# A nanobody against grass actin-depolymerizing factor 1

The starting design was a 116-residue nanobody seated against a short helix of actin-depolymerizing factor 1 from the grasses (Poaceae), and against the strand and loop leading into that helix. All structures and outcomes described here were computational predictions, and none came from an assay.

Target sequence: MSNSASGMAVCDECKLKFLELKAKRSFRFIVFKINEKVQQVVVDRLGQPGESYDDFTACLPADECRYAVFDFDFVTDENCQKSKIFFISWAPDTSRVRSKMLYASSKDRFKRELDGIQVELQATDPSEMSMDIVKSRAL

Starting design: EVKLVESGGGLVQPGGSLRLSCAASGSISIFKRMGWYRQTPGKQRDLVADITSKGYKYYGDSVKGRFTISRDNTKNTVYLQMNSLKPEDTAVYYCYGRDKSLKDYWGQGTQVTVSS

In silico complex, binder last:
Amino acid sequence: MSNSASGMAVCDECKLKFLELKAKRSFRFIVFKINEKVQQVVVDRLGQPGESYDDFTACLPADECRYAVFDFDFVTDENCQKSKIFFISWAPDTSRVRSKMLYASSKDRFKRELDGIQVELQATDPSEMSMDIVKSRAL
Amino acid sequence: EVKLVESGGGLVQPGGSLRLSCAASGSISIFKRMGWYRQTPGKQRDLVADITSKGYKYYGDSVKGRFTISRDNTKNTVYLQMNSLKPEDTAVYYCYGRDKSLKDYWGQGTQVTVSS
């Protein structure tokens, strides 16, 4: 795997909060954004453990890009309780072209800092990350 | 269509307090999230605070500890209590709501000016 030298740096808080989500389940989801002033990916929002997937999708800006992770719990057809950590790239069509390019070029570097991502989704509108799509990707 | 009307803006000294209200023309139960953005001229809107229908609250880093969001379902109103105001808080404050279909509703804005 080649190492990208062009992606945004990752603020330490992103890694620390992701570890807290993974190890302690302190957050249902984390939303991240690129802060161009400091040239880093930073934490934008921490989802409380009681928030739902619908609460998560409702917090994404309609016209701005974001990255996110969501701790998805489900039951398999064999009645086994499982969870998977999803990485979501949110790049709505109404967002600025420069922002879309910046998020696309920084994604692989950012994901490398988040050990334990199991599923990746890319979405330009909410229908591309519907619960049906999430369930189909989790199984 | 539900309309959102802000009130409570004005001129205040640094260190002072203001309480913004956002009254809805209908039931606020339609909204998954309601809250406040602010905007200074030439800049993008910044999320100040929002509150979910289940009562989960979020605050922007620059206002955390100073501002408190709340909702009153019987009055169909969302409040923003702003304490320890700084000149940097000067902006137009917009109420917003996002319904279950992810449609956004915006108020017309209220000016808050923090100046000695």

Residues are numbered sequentially along each chain, not by an antibody scheme. In the binder's CDR1, Lys32 and Arg33 formed salt bridges with target Asp55 and Glu51, respectively. Arg33 also hydrogen-bonded to the target's Asp55 backbone and lay against Ala58 and Cys59, close to the like charge of target Arg45.

In CDR2, Asp50 and Tyr58 met target Arg45, Lys54 paired with target Asp55, and Tyr56 covered the loop before the helix. From CDR3, Arg98 and Leu102 converged on target Ala58. Each new design was compared with the best one so far, called the reference, which at first was the starting design.

## The helix end and target Arg45

R98D in CDR3 was evaluated for its effect on binding, and the prediction was strongly unfavorable. Binder Arg98 had rested on target Ala58 and hydrogen-bonded to the backbone of Ala58 and Leu60. With aspartate, the complex could not be modelled with confidence. The end of a helix exposes carbonyl oxygens, which suit a long, positive hydrogen-bond donor and would likely repel a short acid.

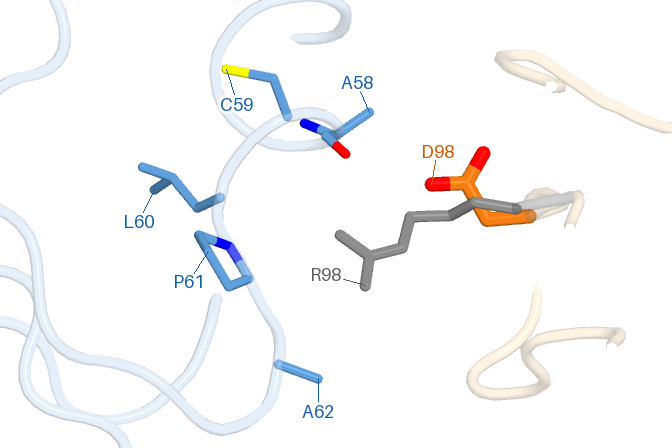
R98D laid onto the reference pose near target Ala58 and Leu60, with the old side chain gray, the new one orange and target residues blue. Throughout, dashed lines are the polar contacts of just the one model drawn; a bond that most other predictions lack is treated as absent in the text.

Per the model, Y58D in CDR2 probably impaired recognition of the target severely. The binder's tyrosine had lain against target Arg45, and no dependable pose emerged for its replacement. An acid near an arginine might look attractive, but opposite charges must reach each other in a good geometry to repay the water they shed. The contacts did not establish whether that was the problem.

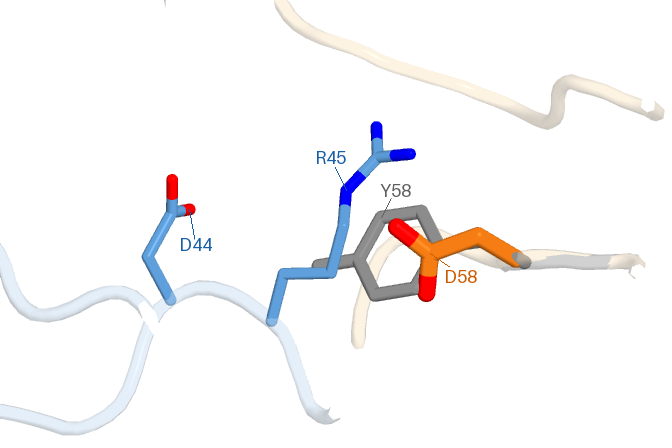
Y58D overlaid on the reference pose beside target Asp44 and Arg45.

Computed scoring placed D50G, also in CDR2, far below the reference. Binder Asp50 had made a salt bridge with target Arg45, which glycine cannot supply, and the variant's placement was uncertain. Because Arg45 also sat near binder Arg33, the acid may have served to ease the repulsion between them.

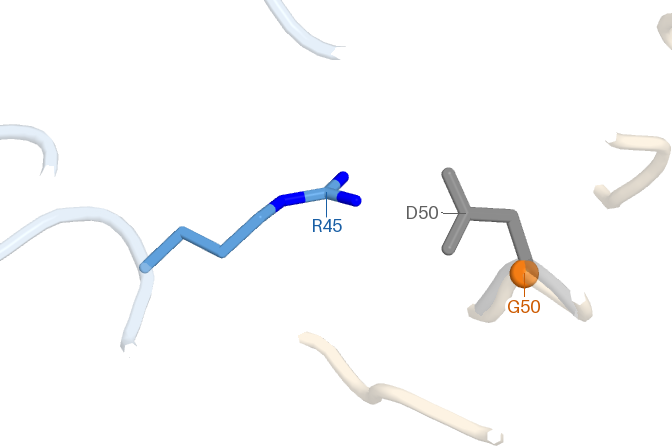
D50G set onto the reference pose, facing target Arg45.

There was reason to expect that Y58D and R98L together made binding much weaker. They removed the ring beside target Arg45 and the donor to the backbone of target Ala58 and Leu60, and left no reliable pose. Y58D had already fared badly alone, so this design could not reveal what leucine contributed.

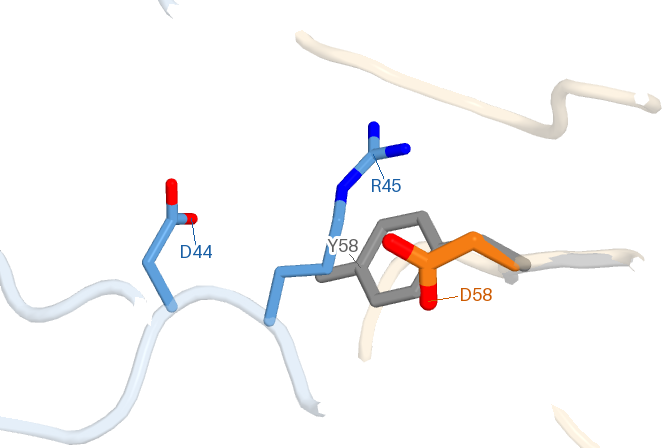
Y58D from the paired edit, superposed on the reference pose near target Asp44 and Arg45.

## The helix face and its neighboring loop

The predicted outcome of K54Y with L102V was a large loss of binding. Binder Lys54 had formed a salt bridge with target Asp55, while binder Leu102 had touched target Ala58 and Pro126. Neither replacement could be located securely. Tyrosine lacks the charge and valine has less reach than leucine, so either edit might have been responsible.

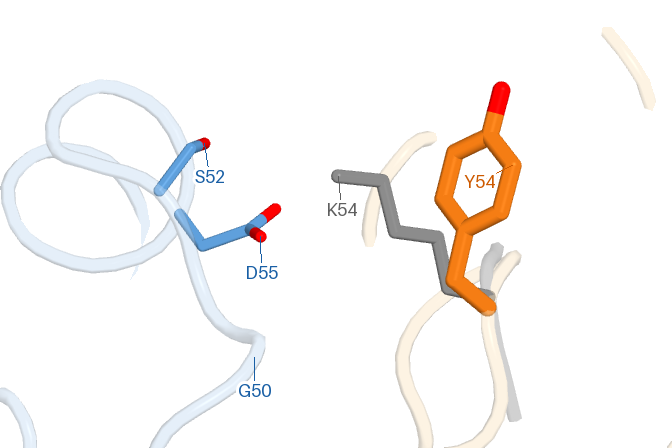
K54Y laid onto the reference pose near target Gly50, Ser52 and Asp55.

L102S was evaluated alone, and the computed call was unfavorable, though by a smaller margin than for the preceding edits. The leucine's contact with target Ala58 and Pro126 gave way to an uncertain pose. Both target side chains are nonpolar, and a small, polar serine probably covered them poorly.

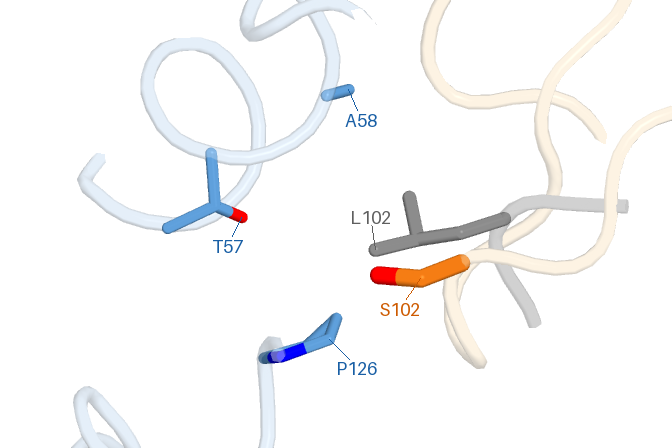
L102S with target Thr57, Ala58 and Pro126.

According to the model, R98L by itself probably did serious harm to recognition. No trustworthy pose was obtained. Leucine could in principle pack against target Ala58, but its side chain cannot donate the hydrogen bonds that arginine made to the target backbone. This suggested that nonpolar bulk was not enough at binder position 98.

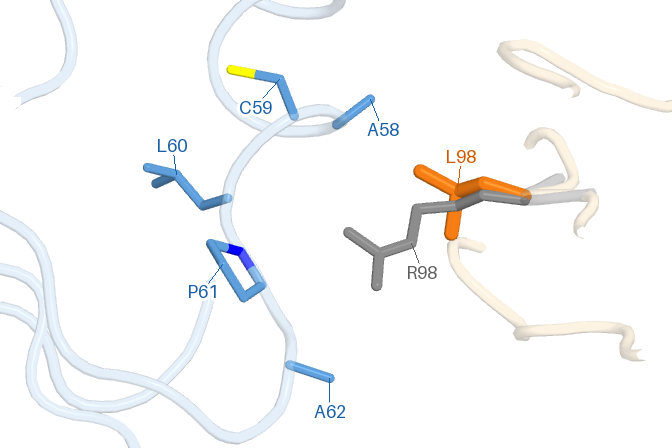
R98L overlaid on the reference pose along target Ala58 to Ala62.

The combination of K32N and Y56R ranked far below the reference in predicted binding. Binder Lys32 had leaned on target Asp54 and paired with Asp55, and binder Tyr56 had lain across target Gln48, Gly50 and Glu51. The new contacts could not be assigned, and the effect of shortening the CDR1 side chain could not be separated from that of losing the CDR2 ring.

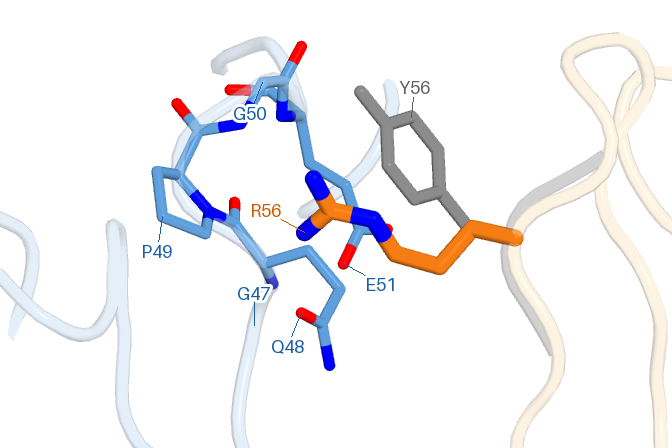
Y56R set onto the reference pose beside target Gly47 to Glu51.

Y56K alone was expected to make binding much weaker. The tyrosine's packing against target Gln48, Gly50 and Glu51 was not replaced by any well-defined arrangement. Glycine leaves a loop's backbone exposed, and a flat ring can lie closely on such a surface. A flexible lysine apparently could not substitute, even with the negative charge of target Glu51 nearby.

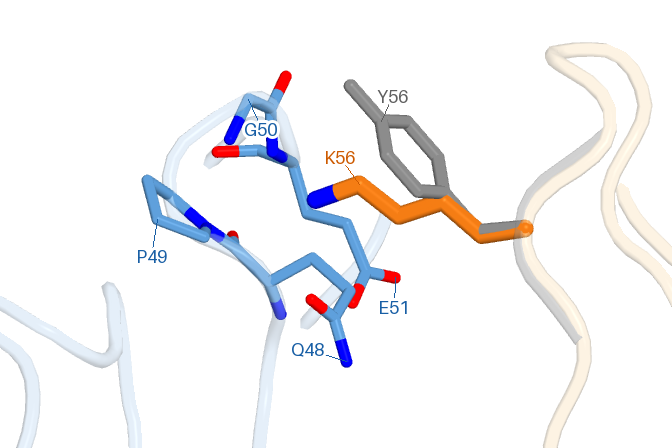
Y56K superposed on the reference pose with target Gln48, Pro49, Gly50 and Glu51.

The modelled outcome of K32Q in CDR1 was a large gain in binding. Where lysine had touched target Asp54 and formed a salt bridge with Asp55, glutamine hydrogen-bonded to Asp55 and packed against target Ala58. A neutral amide may have fitted the helix face better, costing less to bury and adding no charge beside binder Arg33. K32Q was carried forward, and this design became the reference.

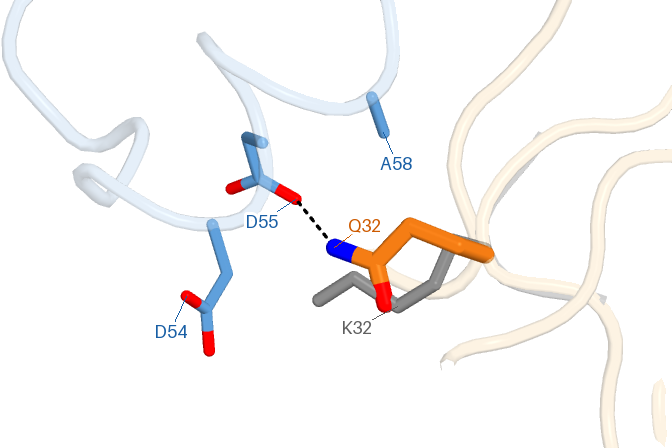
K32Q against target Asp54, Asp55 and Ala58.

## The flanks at target Arg45 and Pro126

Y58Q was evaluated on the K32Q background, and the prediction was strongly unfavorable. In this reference, binder Tyr58 lay against target Arg45 and Glu51 and also hydrogen-bonded to Glu51. Glutamine yielded no convincing pose, so its own capacity for hydrogen bonding did not appear sufficient in this setting.

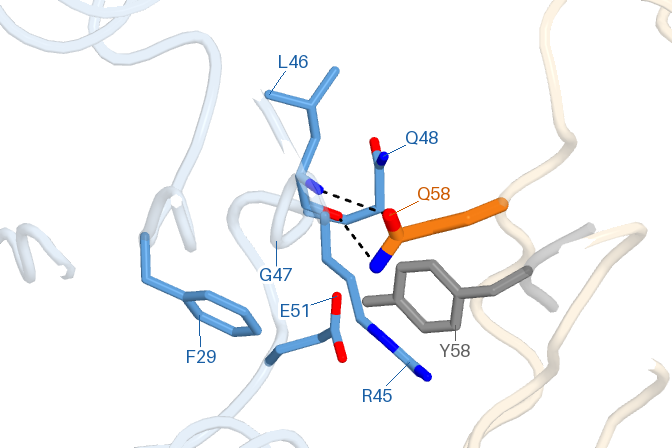
Y58Q among target Phe29, Arg45, Gln48 and Glu51.

Per the model, L102F in CDR3 probably enhanced recognition of the target. Leucine had contacted target Ala58 and Pro126, whereas phenylalanine kept Pro126 and exchanged Ala58 for Ala62 and Trp90. The larger ring seemed to reach farther into a nonpolar patch, where the tryptophan offered an aromatic partner. The reference now carried K32Q and L102F.

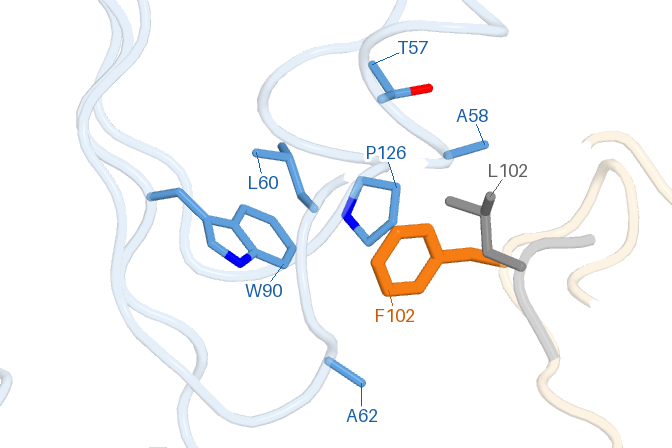
L102F with target Ala58, Ala62, Trp90 and Pro126.

Computed scoring put F102N far below this new reference. The ring that had met target Ala62, Trp90 and Pro126 was gone, and the binder could not be placed reliably. As with serine earlier, a small polar side chain was probably a poor match for this hydrophobic surface.

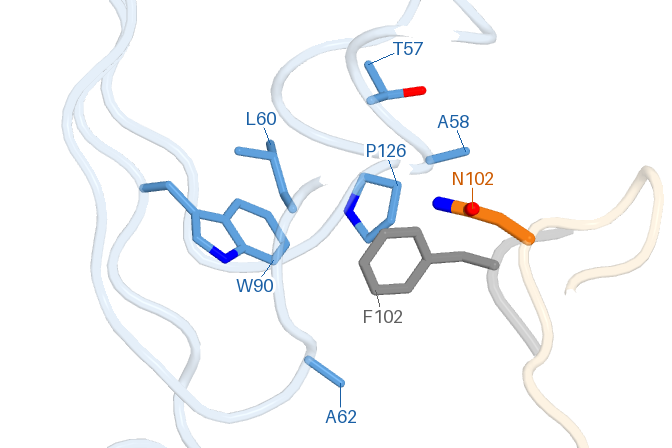
F102N laid onto the reference pose near target Ala62, Trp90 and Pro126.

## The CDR2 surface and binder Arg98

There was reason to expect much weaker binding from Y56G combined with R98M. Glycine removed the ring covering target Gln48, Gly50 and Glu51, and methionine removed the donor to the backbone of target Ala58 and Leu60. The resulting pose was too uncertain to read. Both binder positions had been sensitive to single edits, so the loss could not be assigned to either.

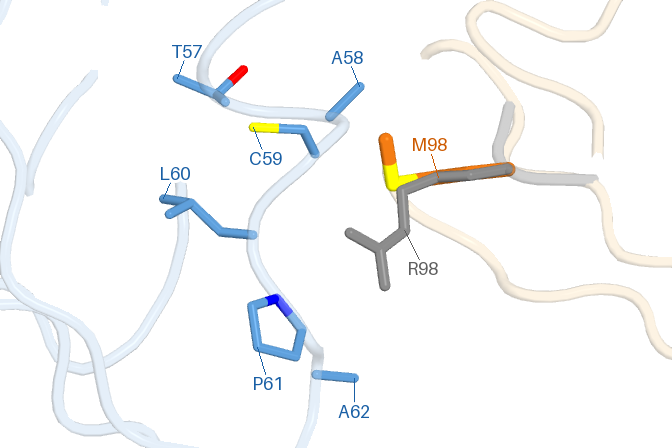
R98M from the paired edit, overlaid on the reference pose near target Ala58 and Leu60.

For R98Y, the predicted outcome was a steep loss of binding. Arginine's hold on target Ala58 and Leu60 had no clear counterpart in the variant, whose position remained unresolved. Tyrosine is large and can donate a hydrogen bond, but its rigid, neutral side chain probably could not engage the backbone as a guanidinium group did.

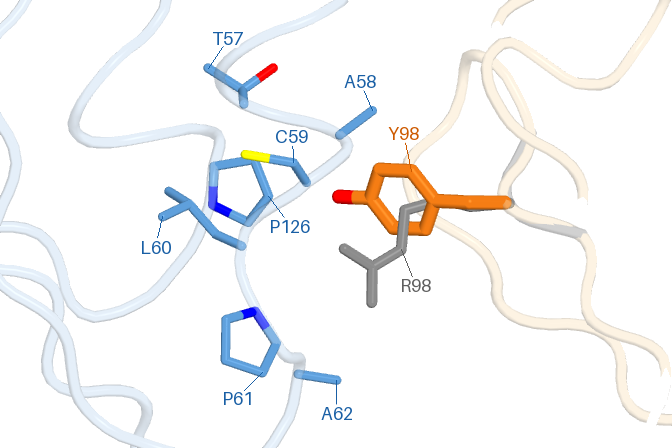
R98Y set onto the reference pose with target Ala58, Leu60 and Pro126.

Y58F and R98S were evaluated together, and the computed call was strongly unfavorable. Binder Tyr58, which in this reference simply rested on target Arg45, lost only its hydroxyl. Serine, however, was likely too short to reach the target backbone at Ala58 and Leu60. Earlier designs made R98S the likelier cause, but neither edit was isolated and there was no credible pose to inspect.

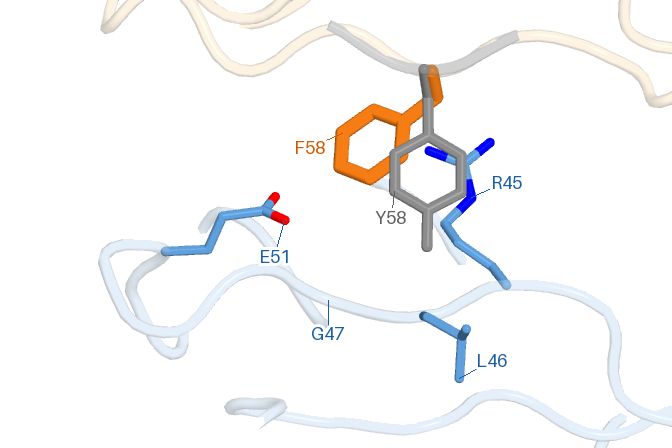
Y58F superposed on the reference pose beside target Arg45 and Glu51.

By the model's account, K57S with Y58S probably improved recognition of the target. Binder Lys57 had only grazed target Gln48, whereas Ser57 made a backbone hydrogen bond to it. Meanwhile, the packing of binder Tyr58 on target Arg45 dwindled to a glancing contact from Ser58. The smaller side chains may have let CDR2 settle against the target loop, although neither edit could be credited alone. The contacts did not explain why serine was accepted at position 58 when aspartate and glutamine had not been. Both edits joined the reference.

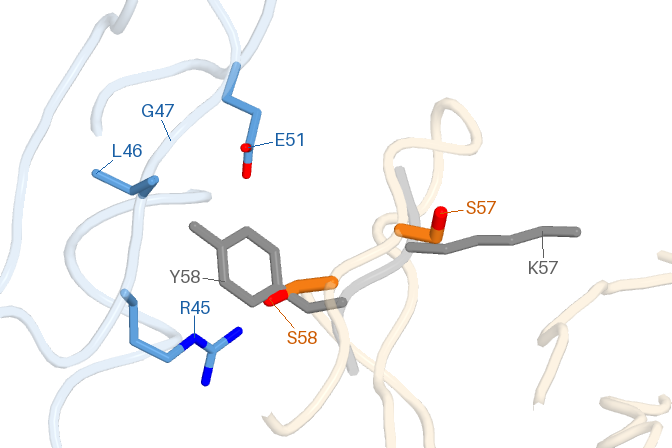
Y58S and K57S near target Arg45, Leu46, Gly47 and Glu51.

Scoring of R98M on that background placed its predicted binding far below the reference. Binder Arg98 had still been touching target Ala58 and bonding to the backbone of Ala58 and Leu60, and methionine gave no settled pose. Methionine keeps much of arginine's length and flexibility, so this single edit pointed to the charged, hydrogen-bonding tip as the important part.

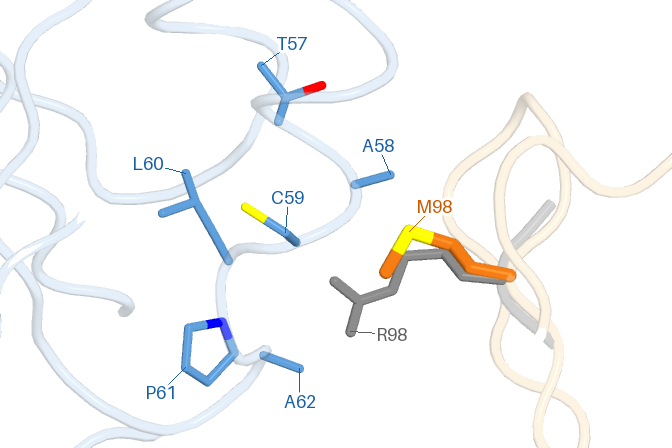
R98M laid onto the reference pose along target Thr57 to Ala62.

## The whole interface

The best design overall carried K32Q, K57S, Y58S and L102F. It ranked far above the starting design in predicted binding, and its interface was modelled with confidence.

Final design: EVKLVESGGGLVQPGGSLRLSCAASGSISIFQRMGWYRQTPGKQRDLVADITSKGYSSYGDSVKGRFTISRDNTKNTVYLQMNSLKPEDTAVYYCYGRDKSFKDYWGQGTQVTVSS

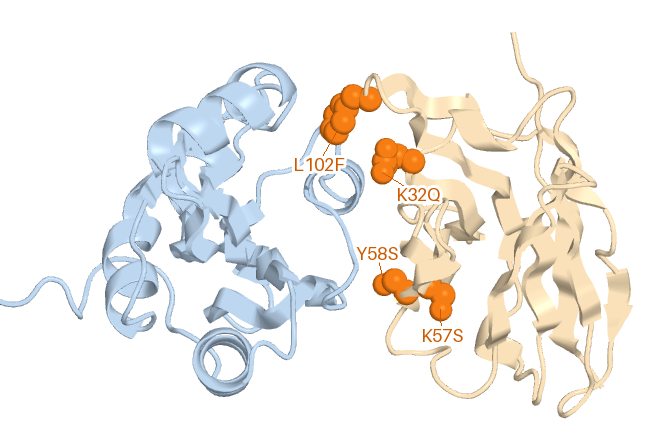
The final complex, with the target pale blue, the binder pale orange and the side chains that differ from the start shown as orange spheres.

Along the target helix, the predictions favored arginine at binder position 98, bonded to the backbone of target Ala58 and Leu60, and glutamine over lysine at position 32, facing target Asp54, Asp55 and Ala58. Beside the helix, they favored a large hydrophobic residue at position 102, with phenylalanine the best of those tried against target Ala62, Trp90 and Pro126. Binder Arg33 kept its salt bridge to target Glu51, while binder Thr52 and framework Leu47 touched target Asp55 and Arg45, respectively, but these positions were never varied.

In CDR2, the predictions favored an acid at position 50 for target Arg45 and a tyrosine ring at 56 over the target's Gln48 to Glu51 loop. Serines at 57 and 58 were supported only as a pair. The edits to avoid, by the same predictions, were replacing binder Arg98, removing the acid at 50, trading the ring at 56 for lysine, putting small polar residues at 102, and placing aspartate or glutamine alone at 58.